Designing a nanobody against a Nitrospirota nucleotidyl transferase domain protein

The target is a polymerase nucleotidyl transferase domain-containing protein from unclassified Nitrospirota, possibly just one domain of it: MQTILYYKKNSLKYLSKIEKYAIKQFVKLIKTALGENLIDIEIFGSKVRGDFTQESDIDILIIVKDRTLDVMDKVGDIASELIFKYNLPLSPVVFSEYEYKINTDMLSPFTLNVKAEGVKL

The starting binder is this nanobody, numbered sequentially: QVQLVESGGGLVQAGGSLRLSCAVSGRTFSNIVFGWFRQAPGKEREFVAGIGWSRGYTYVADSAKGRFTISRDNAKNSVYLQMDSLKPEDTALYYCAALELRPHPGGYRFRPILYWGQGTQVTVSS

Here is the predicted structure of the unmutated complex.
Amino acid sequence: MQTILYYKKNSLKYLSKIEKYAIKQFVKLIKTALGENLIDIEIFGSKVRGDFTQESDIDILIIVKDRTLDVMDKVGDIASELIFKYNLPLSPVVFSEYEYKINTDMLSPFTLNVKAEGVKL
Amino acid sequence: QVQLVESGGGLVQAGGSLRLSCAVSGRTFSNIVFGWFRQAPGKEREFVAGIGWSRGYTYVADSAKGRFTISRDNAKNSVYLQMDSLKPEDTALYYCAALELRPHPGGYRFRPILYWGQGTQVTVSS
């Protein structure tokens, strides 16, 4: 039981307090803006693996039912606000559920890596 | 390209007010945020206030809350920072900044583009 709790705490161990706070705000705003269109939101990449540099992005996967121009605008608006406010390199990646499935079925290295390392927000 | 030109800085006594202006030119997108940062001598540049261009959502740093107000005039392509109840601690070089998140062509990602003005000096005497 202690090992499980320690592991869960360590899943975001490479994020600073301000990074965690900014990500929480991002998730809240994304959920509100996308509503039922939002299927999943996860953090992945070097900030999860631990091989980040000072120039590394904070990679966030967003999966939606329909990836329309309106969705991209909303995600971009929210991300730009928080990047600007917190001076943090948030890097959203937006897939429709259909696009993500196709890329996974075709063994895309990107989606396979995200499936292996992604942490649900 | 986006160009940002600040004006309105100067010398003011403590308790006074200044209004900074940022003239925005060039092509802009709905995925863009404008705002103000400041940098005092020997300190890191810090966020002051921001405003979304299309939605007009504003946010202000805790150090400026209740004293500074950010606004925009889309017809004049300008962003303003009204600074009231100024303190000597507000002395800094103030920069207008913009962040654009441009979707990659045919892609699932965004390309961040950051623009800075040249800065305008604000000096608050005690």
């Amino acid at each position: 039981m202690q090992t499980i709790l320690y592991y869960k705490k360590n899943s975001l161990k490479y994020l600073s307090k301000i990074e965690k706070y900014a990500i929480k705000q991002f998730v809240k705003l994304i959920k509100t803006a996308l509503g039922e269109n939002l299927i999943d939101i996860e953090i992945f990449g070097s900030k999860v693996r631990g091989d980040f540099t000072q120039e590394s992005d904070i990679d966030i996967l967003i999966i939606v039912k329909d990836r329309t121009l309106d969705v991209m605008d909303k995600v971009g608006d929210i991300a730009s606000e928080l990047i600007f406010k917190y001076n943090l390199p948030l890097s959203p990646v937006v897939f429709s559920e259909y696009e993500y499935k196709i890329n996974t079925d075709m063994l895309s290295p990107f989606t396979l890596n995200v499936k292996a390392e992604g942490v649900k927000l | 390209q986006v160009q940002l030109v600040e004006s309105g800085g100067g010398l003011v006594q403590a308790g006074g007010s200044l209004r900074l202006s940022c003239a925005v030119s060039g092509r802009t997108f709905s995925n863009i945020v404008f705002g103000w940062f400041r940098q005092a001598p020997g300190k890191e540049r810090e966020f002051v206030a921001g405003i979304g261009w299309s939605r007009g959502y504003t946010y202000v740093a805790d150090s400026a809350k209740g004293r500074f107000t950010i606004s925009r005039d889309n017809a004049k392509n300008s962003v303003y920072l009204q600074m009231d109840s100024l303190k000597p601690e507000d002395t800094a070089l103030y920069y207008c900044a913009a962040l654009e998140l441009r979707p990659h062509p045919g892609g699932y990602r965004f390309r961040p583009i950051l623009y800075w003005g040249q800065g305008t000096q604000v000096t608050v005497s005690s």

Every structure and binding outcome here is a computer prediction, not a measurement.

Variant 1. Binder Gly52 has no steady contact, while Tyr108 lies against target Arg67, Phe95 and Glu99 and pairs backbones with Val94. Is G52S with Y108R a predicted improvement over the starting design? Result: Yes, and it becomes the reference. Ser52 hydrogen-bonds to target Glu81, and Arg108 forms a salt bridge with Glu99, though it sits near the like-charged Arg67. Either new polar contact could be responsible.

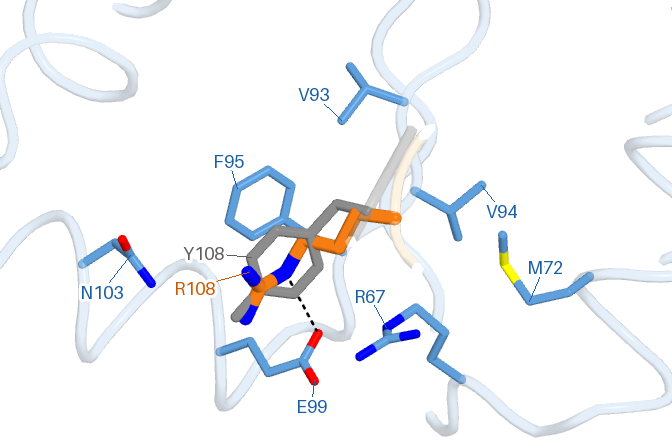
Y108R near target Arg67, Val94, Phe95 and Glu99, with the old side chain gray, the new one orange and target residues blue. In every panel, a dashed line is a polar contact in that particular model; the text counts only contacts that most of the models share.

Variant 2. Binder Phe34, in CDR1, only grazes target Phe84. Does F34L leave predicted binding unchanged? Result: Yes, essentially, so the reference stays. Leucine is just as peripheral, which probably explains the tolerance.

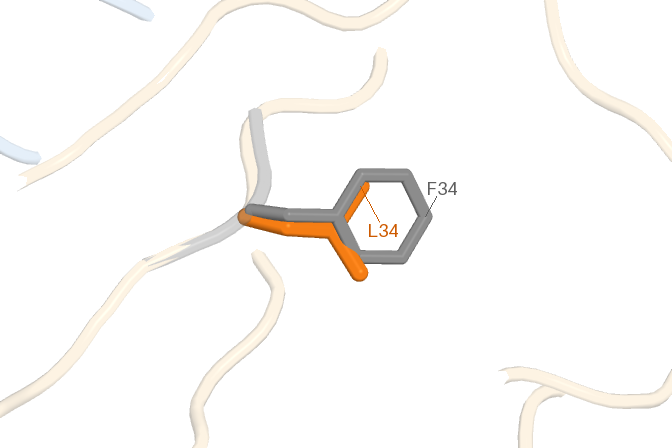
F34L, with no target residue close enough to draw.

Variant 3. Binder Trp53, in CDR2, makes no lasting target contact. Would W53A change predicted binding? Result: Yes, it is far weaker, and the mutation is dropped. No reliable bound arrangement emerges. Direct contacts do not explain this; the tryptophan may support the loop in this particular design.

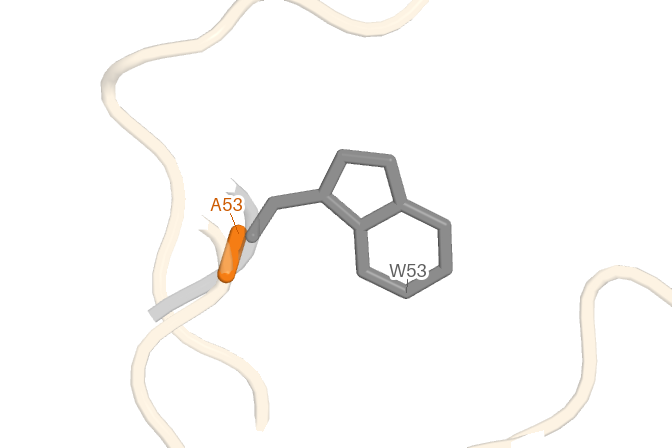
W53A, with no target residue within drawing range.

Variant 4. Binder Leu99, in CDR3, rests on target Ser80, Ile83 and Phe84. With only L99K added, how would predicted affinity compare? Result: It is comparable, and Leu99 stays. Lysine merely brushes Ser80, giving up the hydrophobic packing. New backbone hydrogen bonds from binder Ser54 and Arg55 to target Glu81 may compensate.

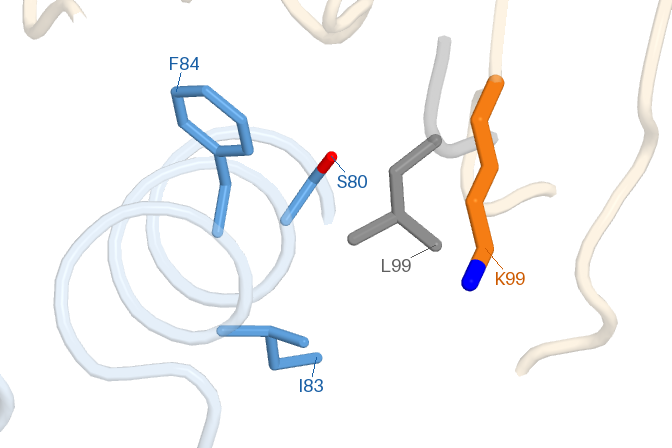
L99K beside target Ser80, Ile83 and Phe84.

Variant 5. Binder Val33 touches target Ser80, Glu81 and Phe84, binder Phe34 skims Phe84, and binder Tyr57 leans on Glu81. Is predicted binding impaired by V33A, F34L and Y57R together? Result: Not at all; it is enhanced, and all three are kept. Ala33 retains only Phe84, Leu34 remains marginal and Arg57 has no steady partner. Binder Ser52 and Ser54 now reach target Asp77 and Asp73, respectively, suggesting that CDR2 settles differently along the acidic helix. No single mutation can be credited.

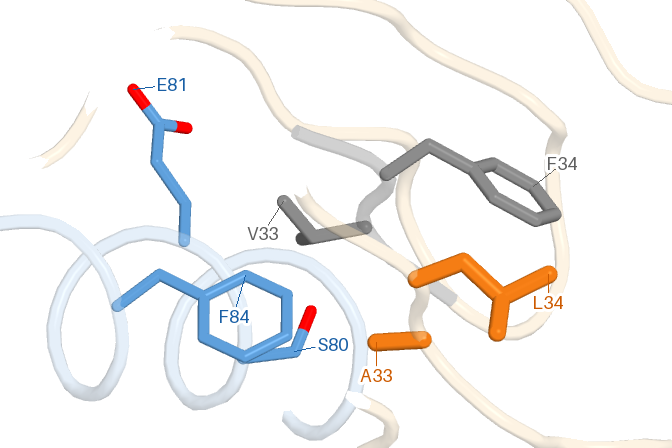
V33A and F34L with target Ser80, Glu81 and Phe84.

Variant 6. Binder Arg55 forms salt bridges with target Asp70 and Asp77, while binder Arg109 pairs with Asp59 and covers Val93. Is R55N with R109N likely to hurt the interaction? Result: Yes, the prediction is much worse, and both arginines stay. The model finds no convincing complex. Short, neutral asparagines cannot form salt bridges, a plausible cause, though the two losses cannot be separated.

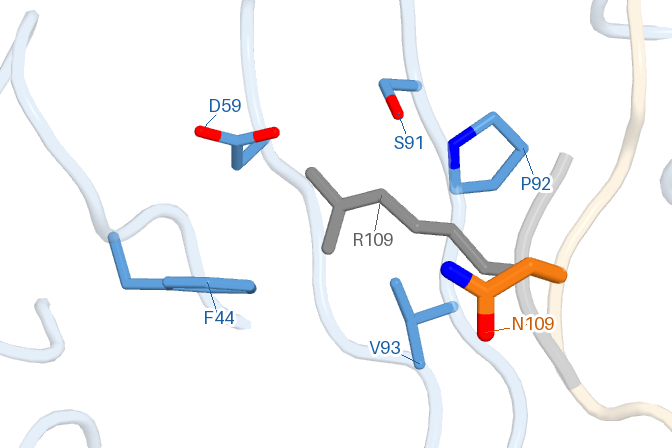
R109N near target Asp59, Ser91, Pro92 and Val93.

Variant 7. Binder Leu101 contacts target Ala79, Ser80 and Ile83. Binder Phe110 nestles among target Met72, Val75, Gly76 and Pro92, its backbone bonded to Ser91 and Pro92. Is L101Q with F110S a predicted improvement? Result: No, it is a large step backward and is discarded. The binder can no longer be placed with confidence. Polar side chains probably leave this largely hydrophobic surface poorly covered.

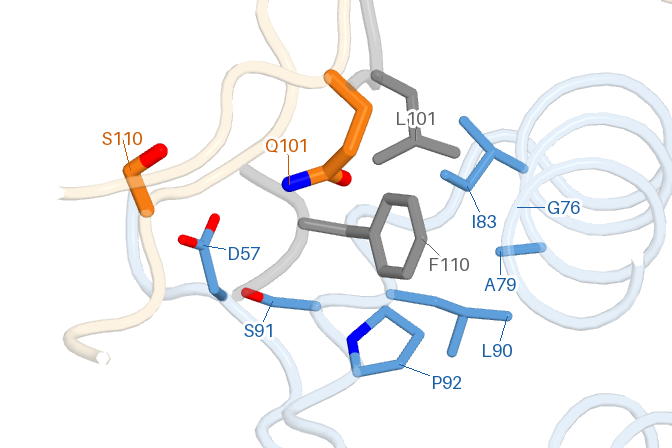
F110S and L101Q overlaid on the reference pose, near target Gly76, Ala79, Ile83 and Pro92.

Variant 8. Binder Ser54 touches target Asp73 and hydrogen-bonds to Asp77 through both side chain and backbone. Does S54A leave predicted binding unchanged? Result: No, binding goes up, giving a new reference. Ala54 holds no steady contact here, but binder Arg55 gains a salt bridge with Asp73. Removing the hydroxyl may let the loop present that arginine better.

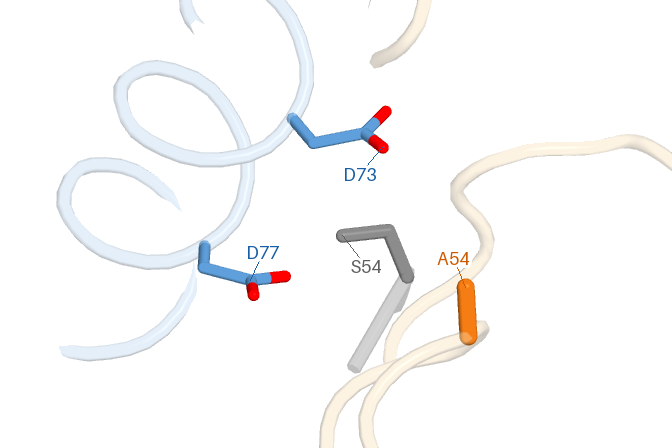
S54A beside target Asp73 and Asp77.

Variant 9. In CDR3, Leu101 meets target Gly76 and Ser80, Gly106 grazes target Arg67, and Arg109 engages target Asp59, Ser91 and Val93. Would L101Y, G106L and R109G together change predicted binding? Result: Yes, it is far weaker, and none is kept. Tyr101 hydrogen-bonds to the Ser80 backbone and Leu106 reaches the target's own Phe110, but Gly109 loses the Asp59 salt bridge. The binder's Phe110 also slips off target Val75 and Gly76. Losing Arg109 is a plausible cause, though not isolated.

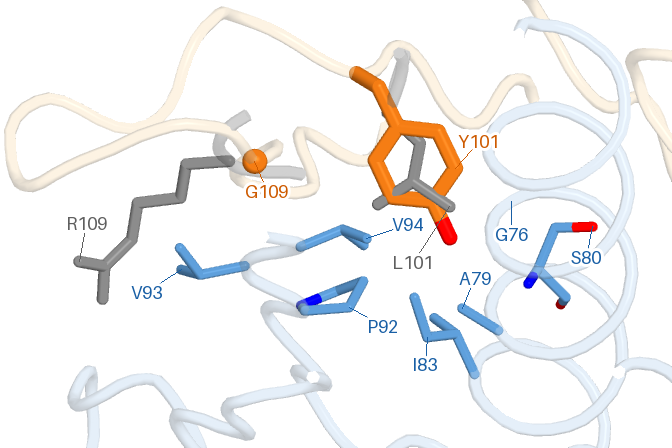
L101Y and R109G with target Gly76, Ser80, Ile83, Pro92 and Val93.

Variant 10. Binder Arg108 lies along target Arg67, Val94 and Phe95, and binder Phe110 occupies the pocket between Met72, Val75, Gly76 and Pro92. With R108L and F110W, how would predicted affinity compare? Result: It is much lower, so the reference stands. Leu108 keeps its backbone bond to Val94. Trp110 fills the pocket and reaches Val94, but loses the backbone bonds to target Ser91 and Pro92, while binder Pro112 leaves target Pro89 and Leu90. The bulkier ring may push the loop off this strand, although R108L could contribute.

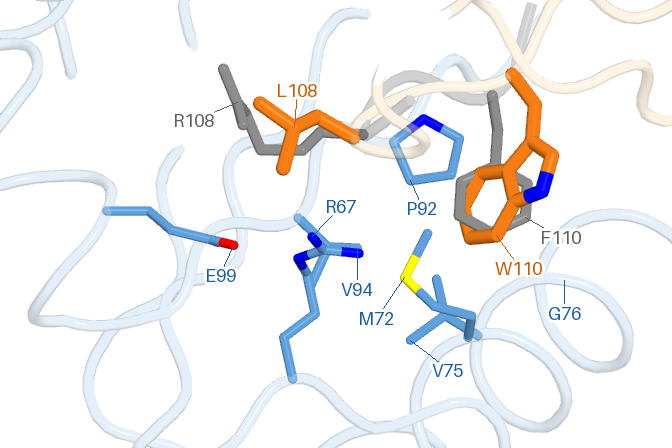
F110W and R108L among target Arg67, Met72, Val75, Pro92 and Val94.

Variant 11. Binder Phe110 combines that pocket packing with backbone bonds to target Ser91 and Pro92. Is predicted binding impaired by F110Y alone? Result: Yes, and phenylalanine stays. Tyrosine hydrogen-bonds to the backbone of target Met72 and Gly76 but, like tryptophan, loses the strand bonds. Binder Arg55 also trades target Asp70 and Asp73 for Glu81. Even an added hydroxyl seems enough to shift the fit.

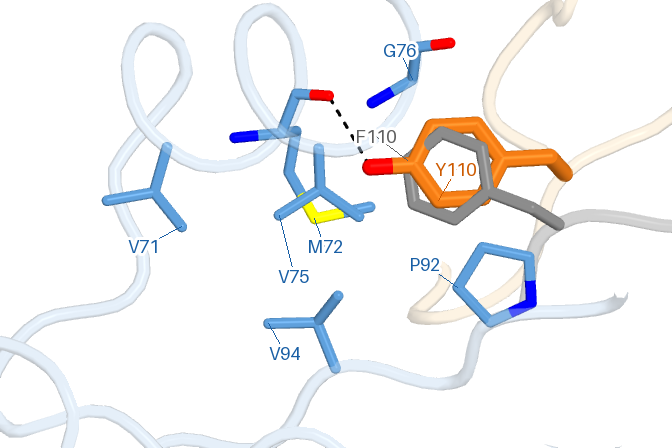
F110Y among target Met72, Val75, Gly76 and Pro92.

Variant 12. Binder Arg111, in CDR3, forms a salt bridge with target Asp57. Is R111K likely to hurt the interaction? Result: No, it is predicted to help and is carried forward. Lysine makes the same salt bridge with a slimmer charged group. The contacts do not explain the gain.

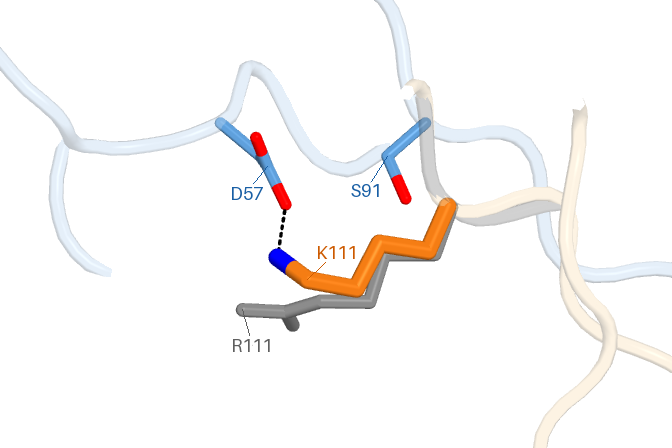
R111K near target Asp57 and Ser91.

Variant 13. Binder Tyr59 lies on target Glu81 and Lys85, Lys111 pairs with target Asp57, and Pro112 sits against target Asp57, Pro89, Leu90 and Ser91. Is the Y59S, K111A and P112Y variant a predicted improvement? Result: No, it falls far behind and is set aside. No dependable binding mode is found. The mutations remove an aromatic contact, a charge pair and a loop-stiffening proline, and any of these could matter.

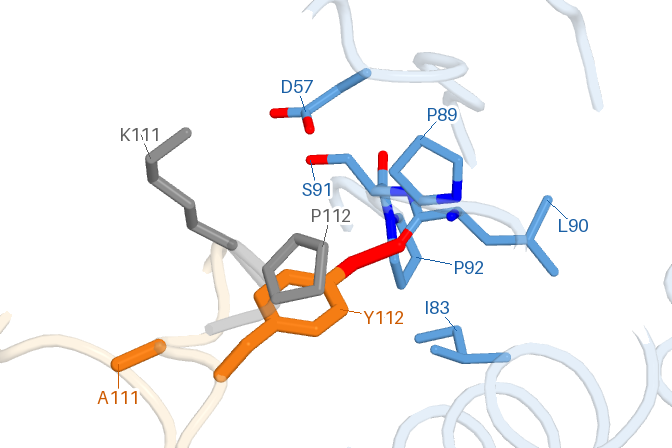
P112Y and K111A near target Asp57, Pro89, Leu90 and Ser91.

Variant 14. Binder Arg55 makes salt bridges with target Asp70 and Asp73, and its backbone bonds to Asp77. Does R55L leave predicted binding unchanged? Result: No, binding goes down, and arginine stays. Leucine keeps the backbone bond and touches Asp73 and Asp77, but offers them no countercharge. This single mutation suggests that the acidic patch favors a positive side chain.

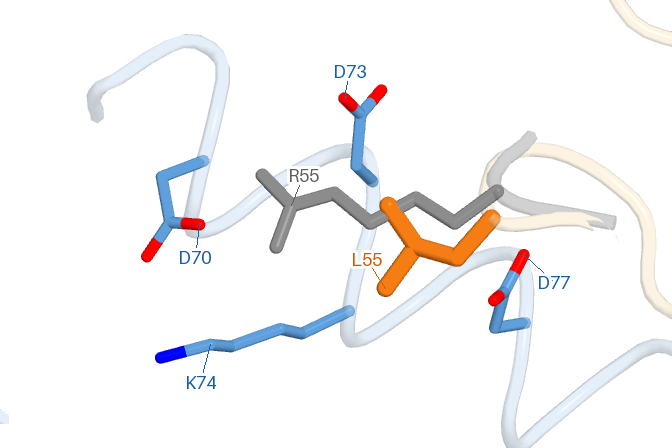
R55L near target Asp70, Asp73 and Asp77.

Variant 15. Binder Trp53 now rests on target Gly76, with backbone bonds to Asp77 and Ser80. Would W53A change predicted binding in this reference? Result: Yes, it is stronger, and the variant becomes the reference. Ala53 scarcely meets Asp77, but binder Tyr59, Leu101 and Phe110 gain contacts with target Phe84, Ser80 and Val94, respectively. The same mutation was very damaging in variant 3. Intervening changes, including those at nearby positions 54 and 57, may have turned a useful support into an obstacle.

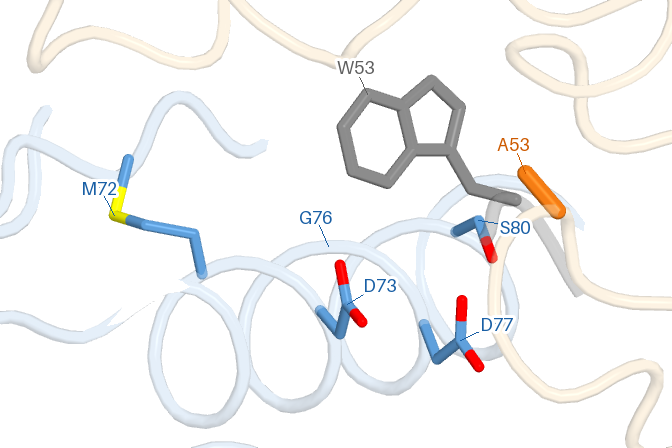
W53A near target Asp73, Gly76, Asp77 and Ser80.

Variant 16. Binder Arg102, in CDR3, touches target Met72 and forms a salt bridge with Asp73. With only R102F added, how would predicted affinity compare? Result: It is roughly unchanged, so Arg102 is retained. Phenylalanine lies against target Asp73 and Gly76, and this packing may offset the lost charge pair.

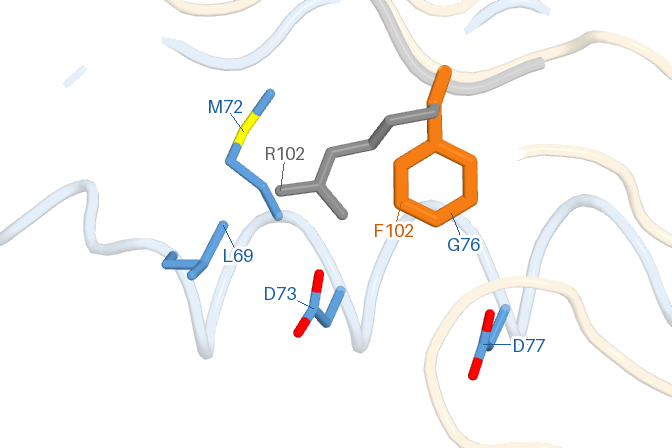
R102F near target Met72, Asp73 and Gly76.

The best design is variant 15, predicted to bind far better than the start, with a confidently modelled interface. It carries V33A, F34L, G52S, W53A, S54A, Y57R, Y108R and R111K.

Its sequence is: QVQLVESGGGLVQAGGSLRLSCAVSGRTFSNIALGWFRQAPGKEREFVAGISAARGRTYVADSAKGRFTISRDNAKNSVYLQMDSLKPEDTALYYCAALELRPHPGGRRFKPILYWGQGTQVTVSS

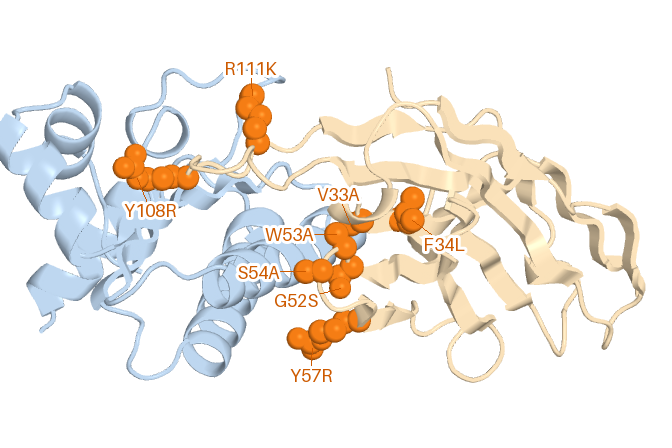
The whole final complex, with the target pale blue, the binder pale orange and side chains that differ from the start as orange spheres.

The predictions favor a hydrophobic center flanked by positive charges. Binder Phe110 suits the pocket at target Met72, Val75, Gly76 and Pro92, letting CDR3 hydrogen-bond along the neighboring strand, with Pro112 packed alongside. Binder Leu99 and Leu101 cover target Ile83, while Ala33, Phe37, Phe47, Tyr59 and Leu114 gather around target Phe84. Around this center, binder Arg55 pairs with target Asp70, Arg108 with Glu99, Arg109 with Asp59 and Lys111 with Asp57. The evidence for needing a charge is clearest at position 55, whereas positions 99 and 102 each tolerate a very different side chain.

The predictions also favor small residues at binder positions 52 to 54, against the helix bearing target Asp73 and Asp77, though alanine at 53 helps only in the later background. They argue against enlarging the binder's Phe110, making positions 101 and 110 polar together, and removing the positive charges that face the target's aspartates.